Designing an antibody Fv against an HTH cro/C1-type domain-containing protein

The target is an HTH cro/C1-type domain-containing protein from Eubacteriales.

Target sequence: MVIVLVDYVGIIKARRKKFGYSQYKMAALVGITQPFYNEIERGTKKPSLEVFFKICEVLHISVMSEASDDHV

Starting Fv, numbered sequentially along each chain: VH: QVQLVQSGAEVKKPGASVKVSCKASGYTFTNAILHWVRQAPGQRLEWMGWIVPSNGMKRYSQKFQDRVTITRDTSTTTAYMELSSLRSEDTAVYYCALHYTNEDGQQVDIWGQGTMVTVSS VL: DIVMTQSPDSLAVSLGERATINCKSSQSFLYDDDDNDELAWYQQKPGQPPNLLIYWASTRASGVPDRFSGSGSGTDFTLTISSLQAEDVAVYYCHQPGYYTNTFGGGTKVEIK

Predicted starting complex, target first:
């Protein structure tokens, strides 16, 4: 069971920094508050599935699913 | 290349409203923030608010929050700023500005040409 | 709200000499040690919209001459024009996006002495 062990907060942080997004700008692009985004990135709160997919969309992270690998 | 084209100059009376448009071309409203900024004659730049065109997330300056409405239409790639209850102090050039990060990781901002709004009795 | 204070309000500098503009914010925007300072410098010439010069406090925007540099961190920032040219006559603004508000400094008018 690999997907539940993925440290997605580390991946998200690294991609955000690659794009030069502050947490404030990242939160705005995702449509959430910056304090909530900070809690997600620190791993102290879990995003909803909807929020998680928006984060991945903004950061161009492929979301693995049983349907397709061509998301991104 | 990305361009922002704003609607034309307007003359209004006190108490009226004005709605300024800002049409983006060469950009599809992804991963960008659009700001509205005004400048009264001889005065500093004054931020009014921003909108994220892709999701509609927005924030207003405390000074304007009771009178400003920022919206967007993704089908026309156009943003709007409406300021109500106009006063003579609202006479200014109103700018839209689009901020985004390009494929090379550089921050880019594009400004519209400005829209002069004159409020006179 | 964040308050941005620029100094001086105006500055007269001889051609080829250094111009220095300071900007101080009322609080820092950094939330962890890995974030960039989101401080921008804009140049505005008469009758034109502002143009971005510097972003992330010290990164020069594309096409901006090497004589423009930004420095500072936290709450204290500086724009330096190392050798003033005639085309550099303009008003310069610092700008720092806030979480819930954005603010501009009051501007610094740079003129040829």

Every structure and binding outcome described here comes from computation, not from experiment.

What happens when heavy-chain His99 to Glu is paired with light-chain Tyr31 to Phe? The design is predicted to bind more tightly and becomes the incumbent. Where histidine only grazes target Lys25, glutamate forms a salt bridge. In CDR-L1, phenylalanine lies against target Gln23, Tyr24, Gln34 and Asn38, whereas tyrosine just brushes Gln34. Charge pairing, broader packing or both could be responsible.

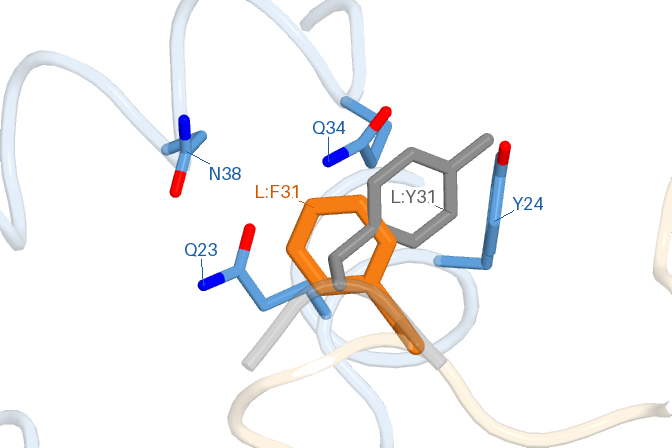
Light-chain Tyr31 to Phe, with the old side chain gray, the new one orange, and target Gln23, Tyr24, Gln34 and Asn38 blue. In every panel, a dashed line is a polar contact in that particular model; the text follows the consensus of the predictions, so the two can differ.

How does heavy-chain Glu99 to Phe fare with light-chain Tyr99 to Phe? Computed binding goes down, so the incumbent stays. The heavy-chain phenylalanine has no charge to pair with target Lys25, and the light-chain one keeps target Tyr24 but lets go of Lys25. The lost salt bridge is the likeliest cost, despite a new hydrogen bond from heavy-chain Thr101 to the backbone of target Phe19.

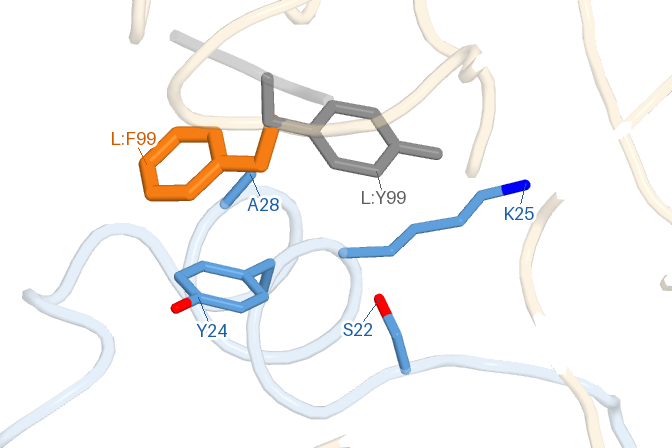
Light-chain Tyr99 to Phe, beside target Ser22, Tyr24, Lys25 and Ala28.

What about heavy-chain Gln107 to Asp with light-chain Tyr99 to Leu? This design comes out behind in the prediction and is dropped. Aspartate, like glutamine, hardly reaches target Lys25, while leucine gives up most of the aromatic ring's contact with target Tyr24 and Lys25. The pose also shifts and CDR-L1 salt bridges rearrange, so losing the ring may be only part of the cause.

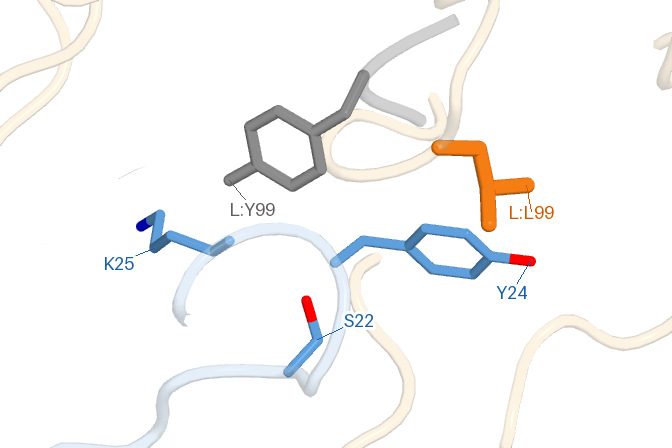
Light-chain Tyr99 to Leu, near target Ser22, Tyr24 and Lys25.

What follows from light-chain Phe31 to Gly and light-chain Asp33 to Asn? Computed binding is about the same, and the incumbent is retained. Glycine loses the ring's packing, and asparagine loses the salt bridge to target Lys13 but ends a close approach of like charges at target Glu41. That relief may offset the losses, or these contacts may contribute little.

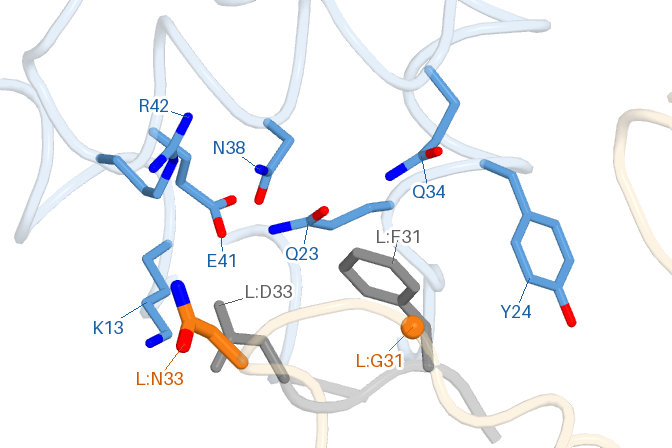
Light-chain Phe31 to Gly and Asp33 to Asn, with target residues including Lys13, Tyr24 and Glu41.

Where do heavy-chain Asn55 to His and heavy-chain Glu99 to Arg leave the design? It is predicted to bind more weakly, and neither mutation is kept. Histidine preserves the hydrogen bonds to the backbone of target Ala28 and Leu29 and also reaches Gly31. Arginine, however, has no stable contact, and replacing the acidic partner of target Lys25 with a positive charge probably explains the decline.

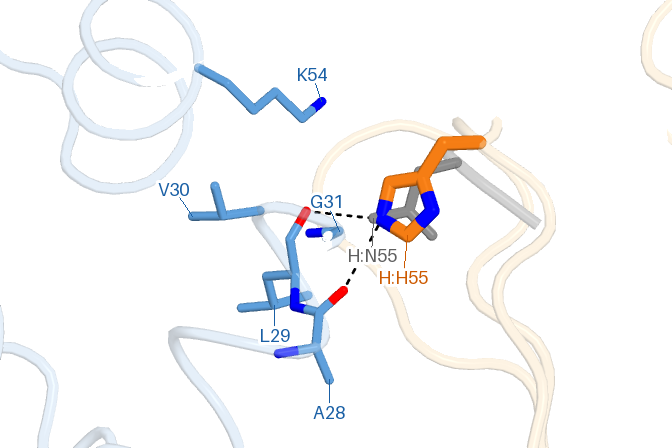
Heavy-chain Asn55 to His, alongside target Ala28, Leu29, Val30 and Gly31.

What is the effect of heavy-chain Ser54 to Arg with light-chain Asp35 to Gly? The pair is computed to be unfavorable and is discarded. Serine only skims target Leu29, whereas arginine forms a salt bridge with target Glu57. But glycine gives up the salt bridge and packing at target Lys17, and light-chain Phe31 loses some packing too. The CDR-L1 losses, perhaps with added loop flexibility, seem to outweigh the gain.

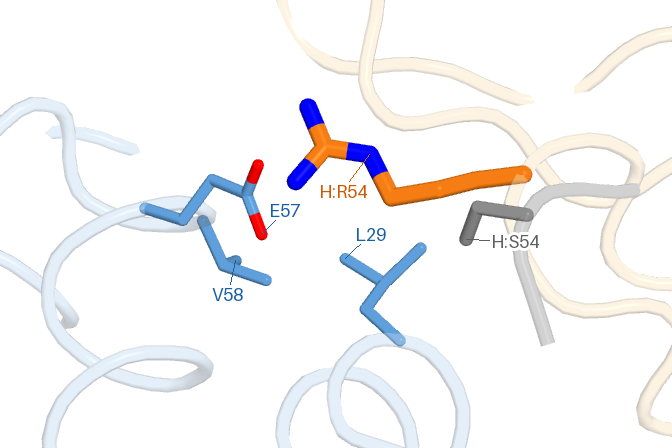
Heavy-chain Ser54 to Arg, near target Leu29, Glu57 and Val58.

How do light-chain Pro97 to Asp and light-chain Tyr100 to Glu compare with the incumbent? They come out ahead in the prediction and are carried forward. Proline has no lasting contact, but aspartate joins heavy-chain Glu99 in pairing with target Lys25. Glutamate rests against target Tyr24, as tyrosine does before it. The new salt bridge is a plausible source of the gain, though neither mutation is tested alone.

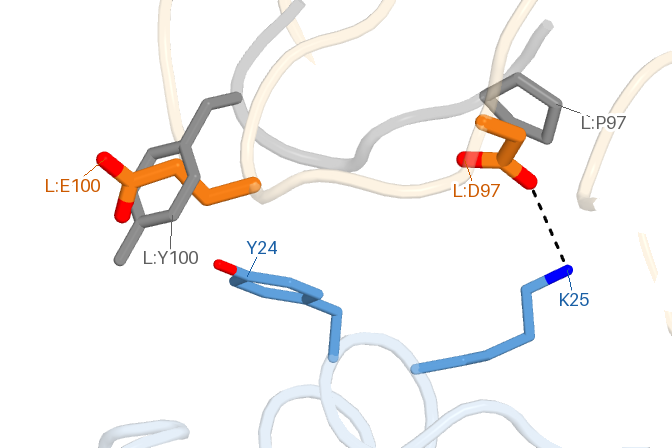
Light-chain Pro97 to Asp and Tyr100 to Glu, with target Tyr24 and Lys25.

What comes of heavy-chain Thr101 to Val with light-chain Glu38 to His? Together they are expected to enhance affinity, giving a new incumbent. Valine swaps threonine's hydroxyl for a methyl and extends its contact from target Tyr21 to Phe19, a sensible fit for an aromatic patch. Histidine stays against target Ser22 but loses glutamate's salt bridge to target Lys25, which may already have enough acidic partners.

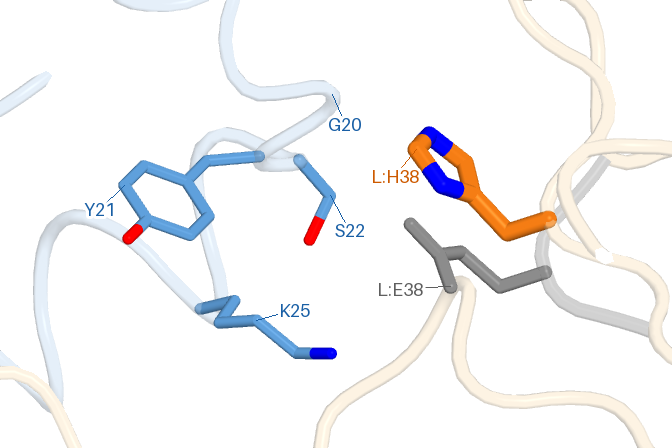
Light-chain Glu38 to His, beside target Gly20, Tyr21, Ser22 and Lys25.

What if heavy-chain Glu103 to Ile accompanies light-chain Tyr99 to Phe? The prediction is roughly level, so the incumbent stands. Isoleucine leans on target His60 as glutamate does, suggesting that charge is not essential there. Phenylalanine has only faint contact with target Tyr24, and light-chain Asp33 loses some attractive contacts along with its unfavorable closeness to target Glu41.

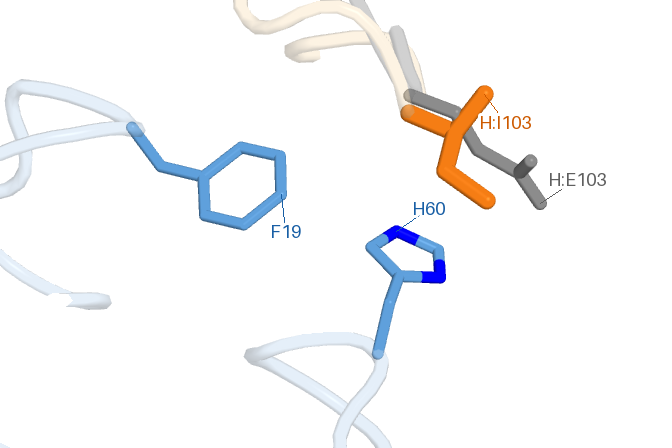
Heavy-chain Glu103 to Ile, next to target Phe19 and His60.

And what if heavy-chain Ala32 to Ser accompanies light-chain Tyr99 to Phe? Computed binding again holds about steady, and neither is adopted. Alanine and serine both merely brush target Leu29, while phenylalanine loosens the contact with target Tyr24. Taken with the previous design, this suggests that the light-chain tyrosine's hydroxyl is dispensable.

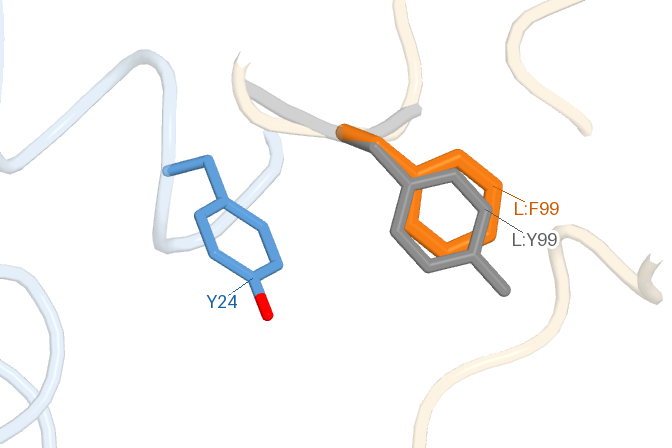
Light-chain Tyr99 to Phe, shown with target Tyr24.

How does the design respond to heavy-chain Asn31 to Lys and light-chain Asp32 to Lys? These mutations are expected to reduce affinity and are left out. Asparagine sits against target Val58 and hydrogen-bonds to its backbone and to target His60, all of which lysine loses. Light-chain position 32 has no persistent contact either way, so the heavy-chain mutation is the stronger suspect, although added positive charge may also suit this lysine-rich surface poorly.

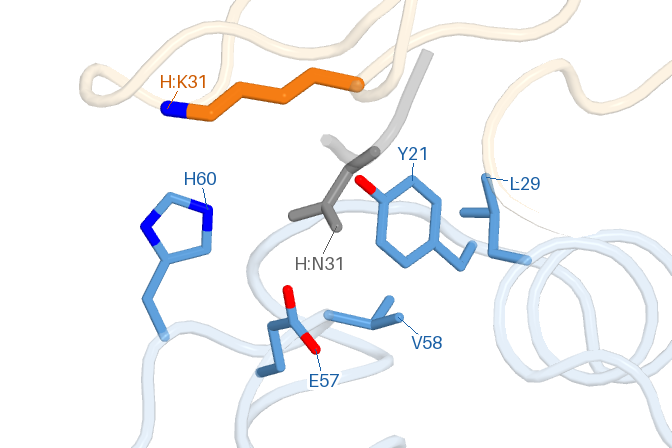
Heavy-chain Asn31 to Lys, near target Glu57, Val58 and His60.

What results from heavy-chain Ile33 to Asp with light-chain Glu100 to Trp? Computed binding goes down sharply, and the incumbent remains. Aspartate gains a salt bridge with target Lys25 but loses isoleucine's nonpolar contact with target Leu29. Tryptophan, like glutamate, lies against target Tyr24. The contacts alone do not explain so large a fall; burying another acid near Lys25 may be costly, as may accommodating tryptophan's bulk.

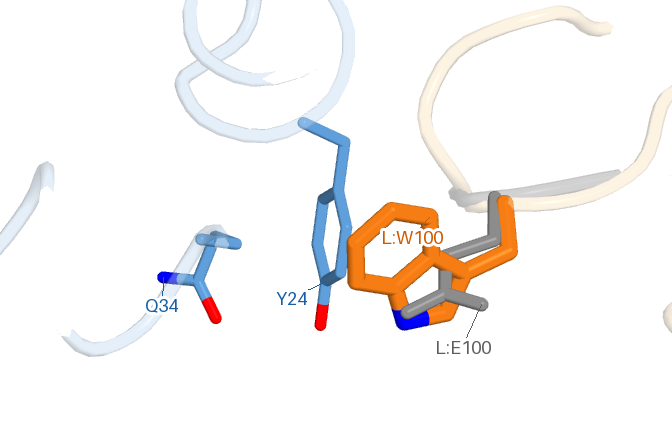
Light-chain Glu100 to Trp, beside target Tyr24 and Gln34.

What do heavy-chain Asn55 to Glu and heavy-chain Gly105 to Leu do together? Predicted affinity is little changed, and the pair is set aside. Glutamate trades hydrogen bonds to the target backbone for contact with target Val30 and Gly31 and a salt bridge with target Lys54. Leucine reaches target Lys18 and Phe19, which glycine does not, while light-chain Tyr99 loses its packing against target Tyr24. Gains and losses may cancel.

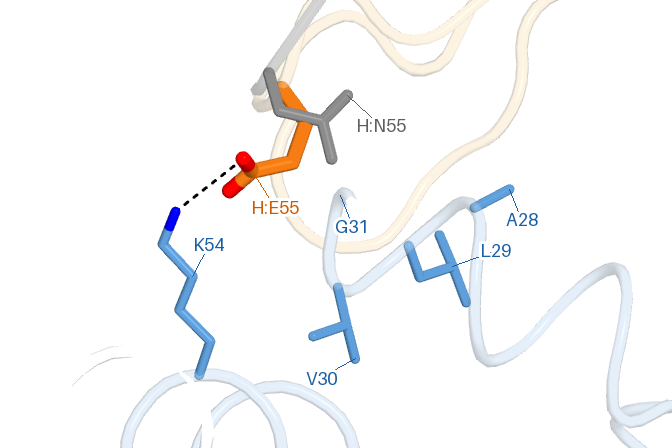
Heavy-chain Asn55 to Glu, with target Ala28 through Gly31 and Lys54.

How does a design with light-chain Asp32 to Tyr and light-chain Asp33 to Tyr perform? It roughly ties in the prediction, leaving the incumbent in place. Position 32, previously unengaged, hydrogen-bonds to target Asn38. Position 33 exchanges its contacts with target Lys13 and Lys17 for a backbone hydrogen bond with Arg16 and packing against Gln23, and sheds the repulsion from target Glu41. This stretch apparently accepts quite different chemistries.

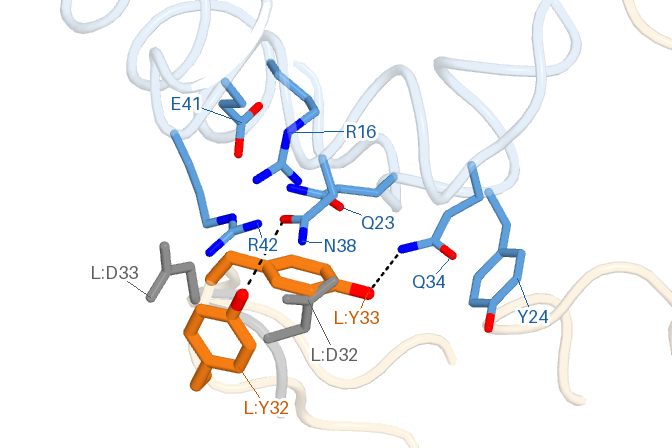
Light-chain Asp32 to Tyr and Asp33 to Tyr, near target Arg16, Gln23, Asn38 and Glu41.

What happens with heavy-chain Asn55 to Arg and light-chain Asp32 to Glu? Computed binding scarcely moves, and the incumbent is kept. Arginine shifts the hydrogen bonding from the backbone of target Ala28 and Leu29 to that of Leu29 and Val30, lies along Val30, Gly31 and Lys54, and pairs with target Glu57. Neither light-chain acid holds a steady contact. The richer contacts bring no predicted gain, possibly because ordering a long, flexible side chain has its own cost.

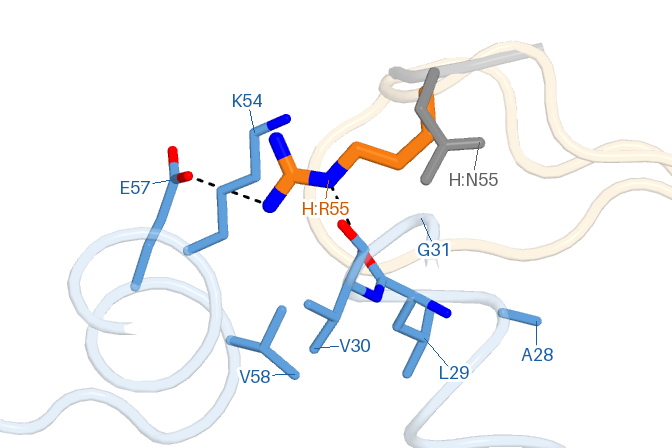
Heavy-chain Asn55 to Arg, alongside target Leu29, Val30, Gly31, Lys54 and Glu57.

The best design overall carries heavy-chain His99 to Glu and Thr101 to Val, with light-chain Tyr31 to Phe, Glu38 to His, Pro97 to Asp and Tyr100 to Glu. It is predicted to bind far more tightly than the starting Fv, with moderate confidence in the modelled interface.

Its sequence: VH: QVQLVQSGAEVKKPGASVKVSCKASGYTFTNAILHWVRQAPGQRLEWMGWIVPSNGMKRYSQKFQDRVTITRDTSTTTAYMELSSLRSEDTAVYYCALEYVNEDGQQVDIWGQGTMVTVSS VL: DIVMTQSPDSLAVSLGERATINCKSSQSFLFDDDDNDHLAWYQQKPGQPPNLLIYWASTRASGVPDRFSGSGSGTDFTLTISSLQAEDVAVYYCHQDGYETNTFGGGTKVEIK

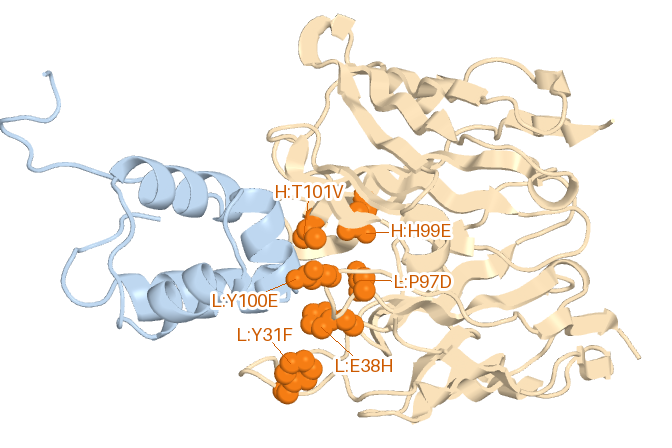
The whole final complex, with the target pale blue, the binder pale orange and the side chains that differ from the start as orange spheres.

The predictions favor a binder that meets target Lys25 with acids at heavy-chain 99 and light-chain 97. Around them, they favor nonpolar side chains: heavy-chain Ile33 against target Lys25 and Leu29, and heavy-chain Val101 against target Phe19 and Tyr21, together with light-chain His38 at target Ser22. Heavy-chain Trp50 and Val52 cover target Ala28, though neither is varied. The preferred designs also keep heavy-chain Asn31 for hydrogen bonds to target Val58 and His60, an aromatic ring at light-chain 99 near target Tyr24, and light-chain Asp34 and Asp35 opposite target Arg16 and Lys17. Heavy-chain 55 and 103 and light-chain 31 to 33 appear more permissive.

Because the mutations come in pairs, each preference is an inference. On that footing, the predictions argue against removing the acid at heavy-chain 99 or light-chain 35, placing lysine at heavy-chain 31 or leucine at light-chain 99, and above all combining an acid at heavy-chain 33 with tryptophan at light-chain 100. They favor well-placed charge pairs backed by nonpolar packing over simply adding salt bridges.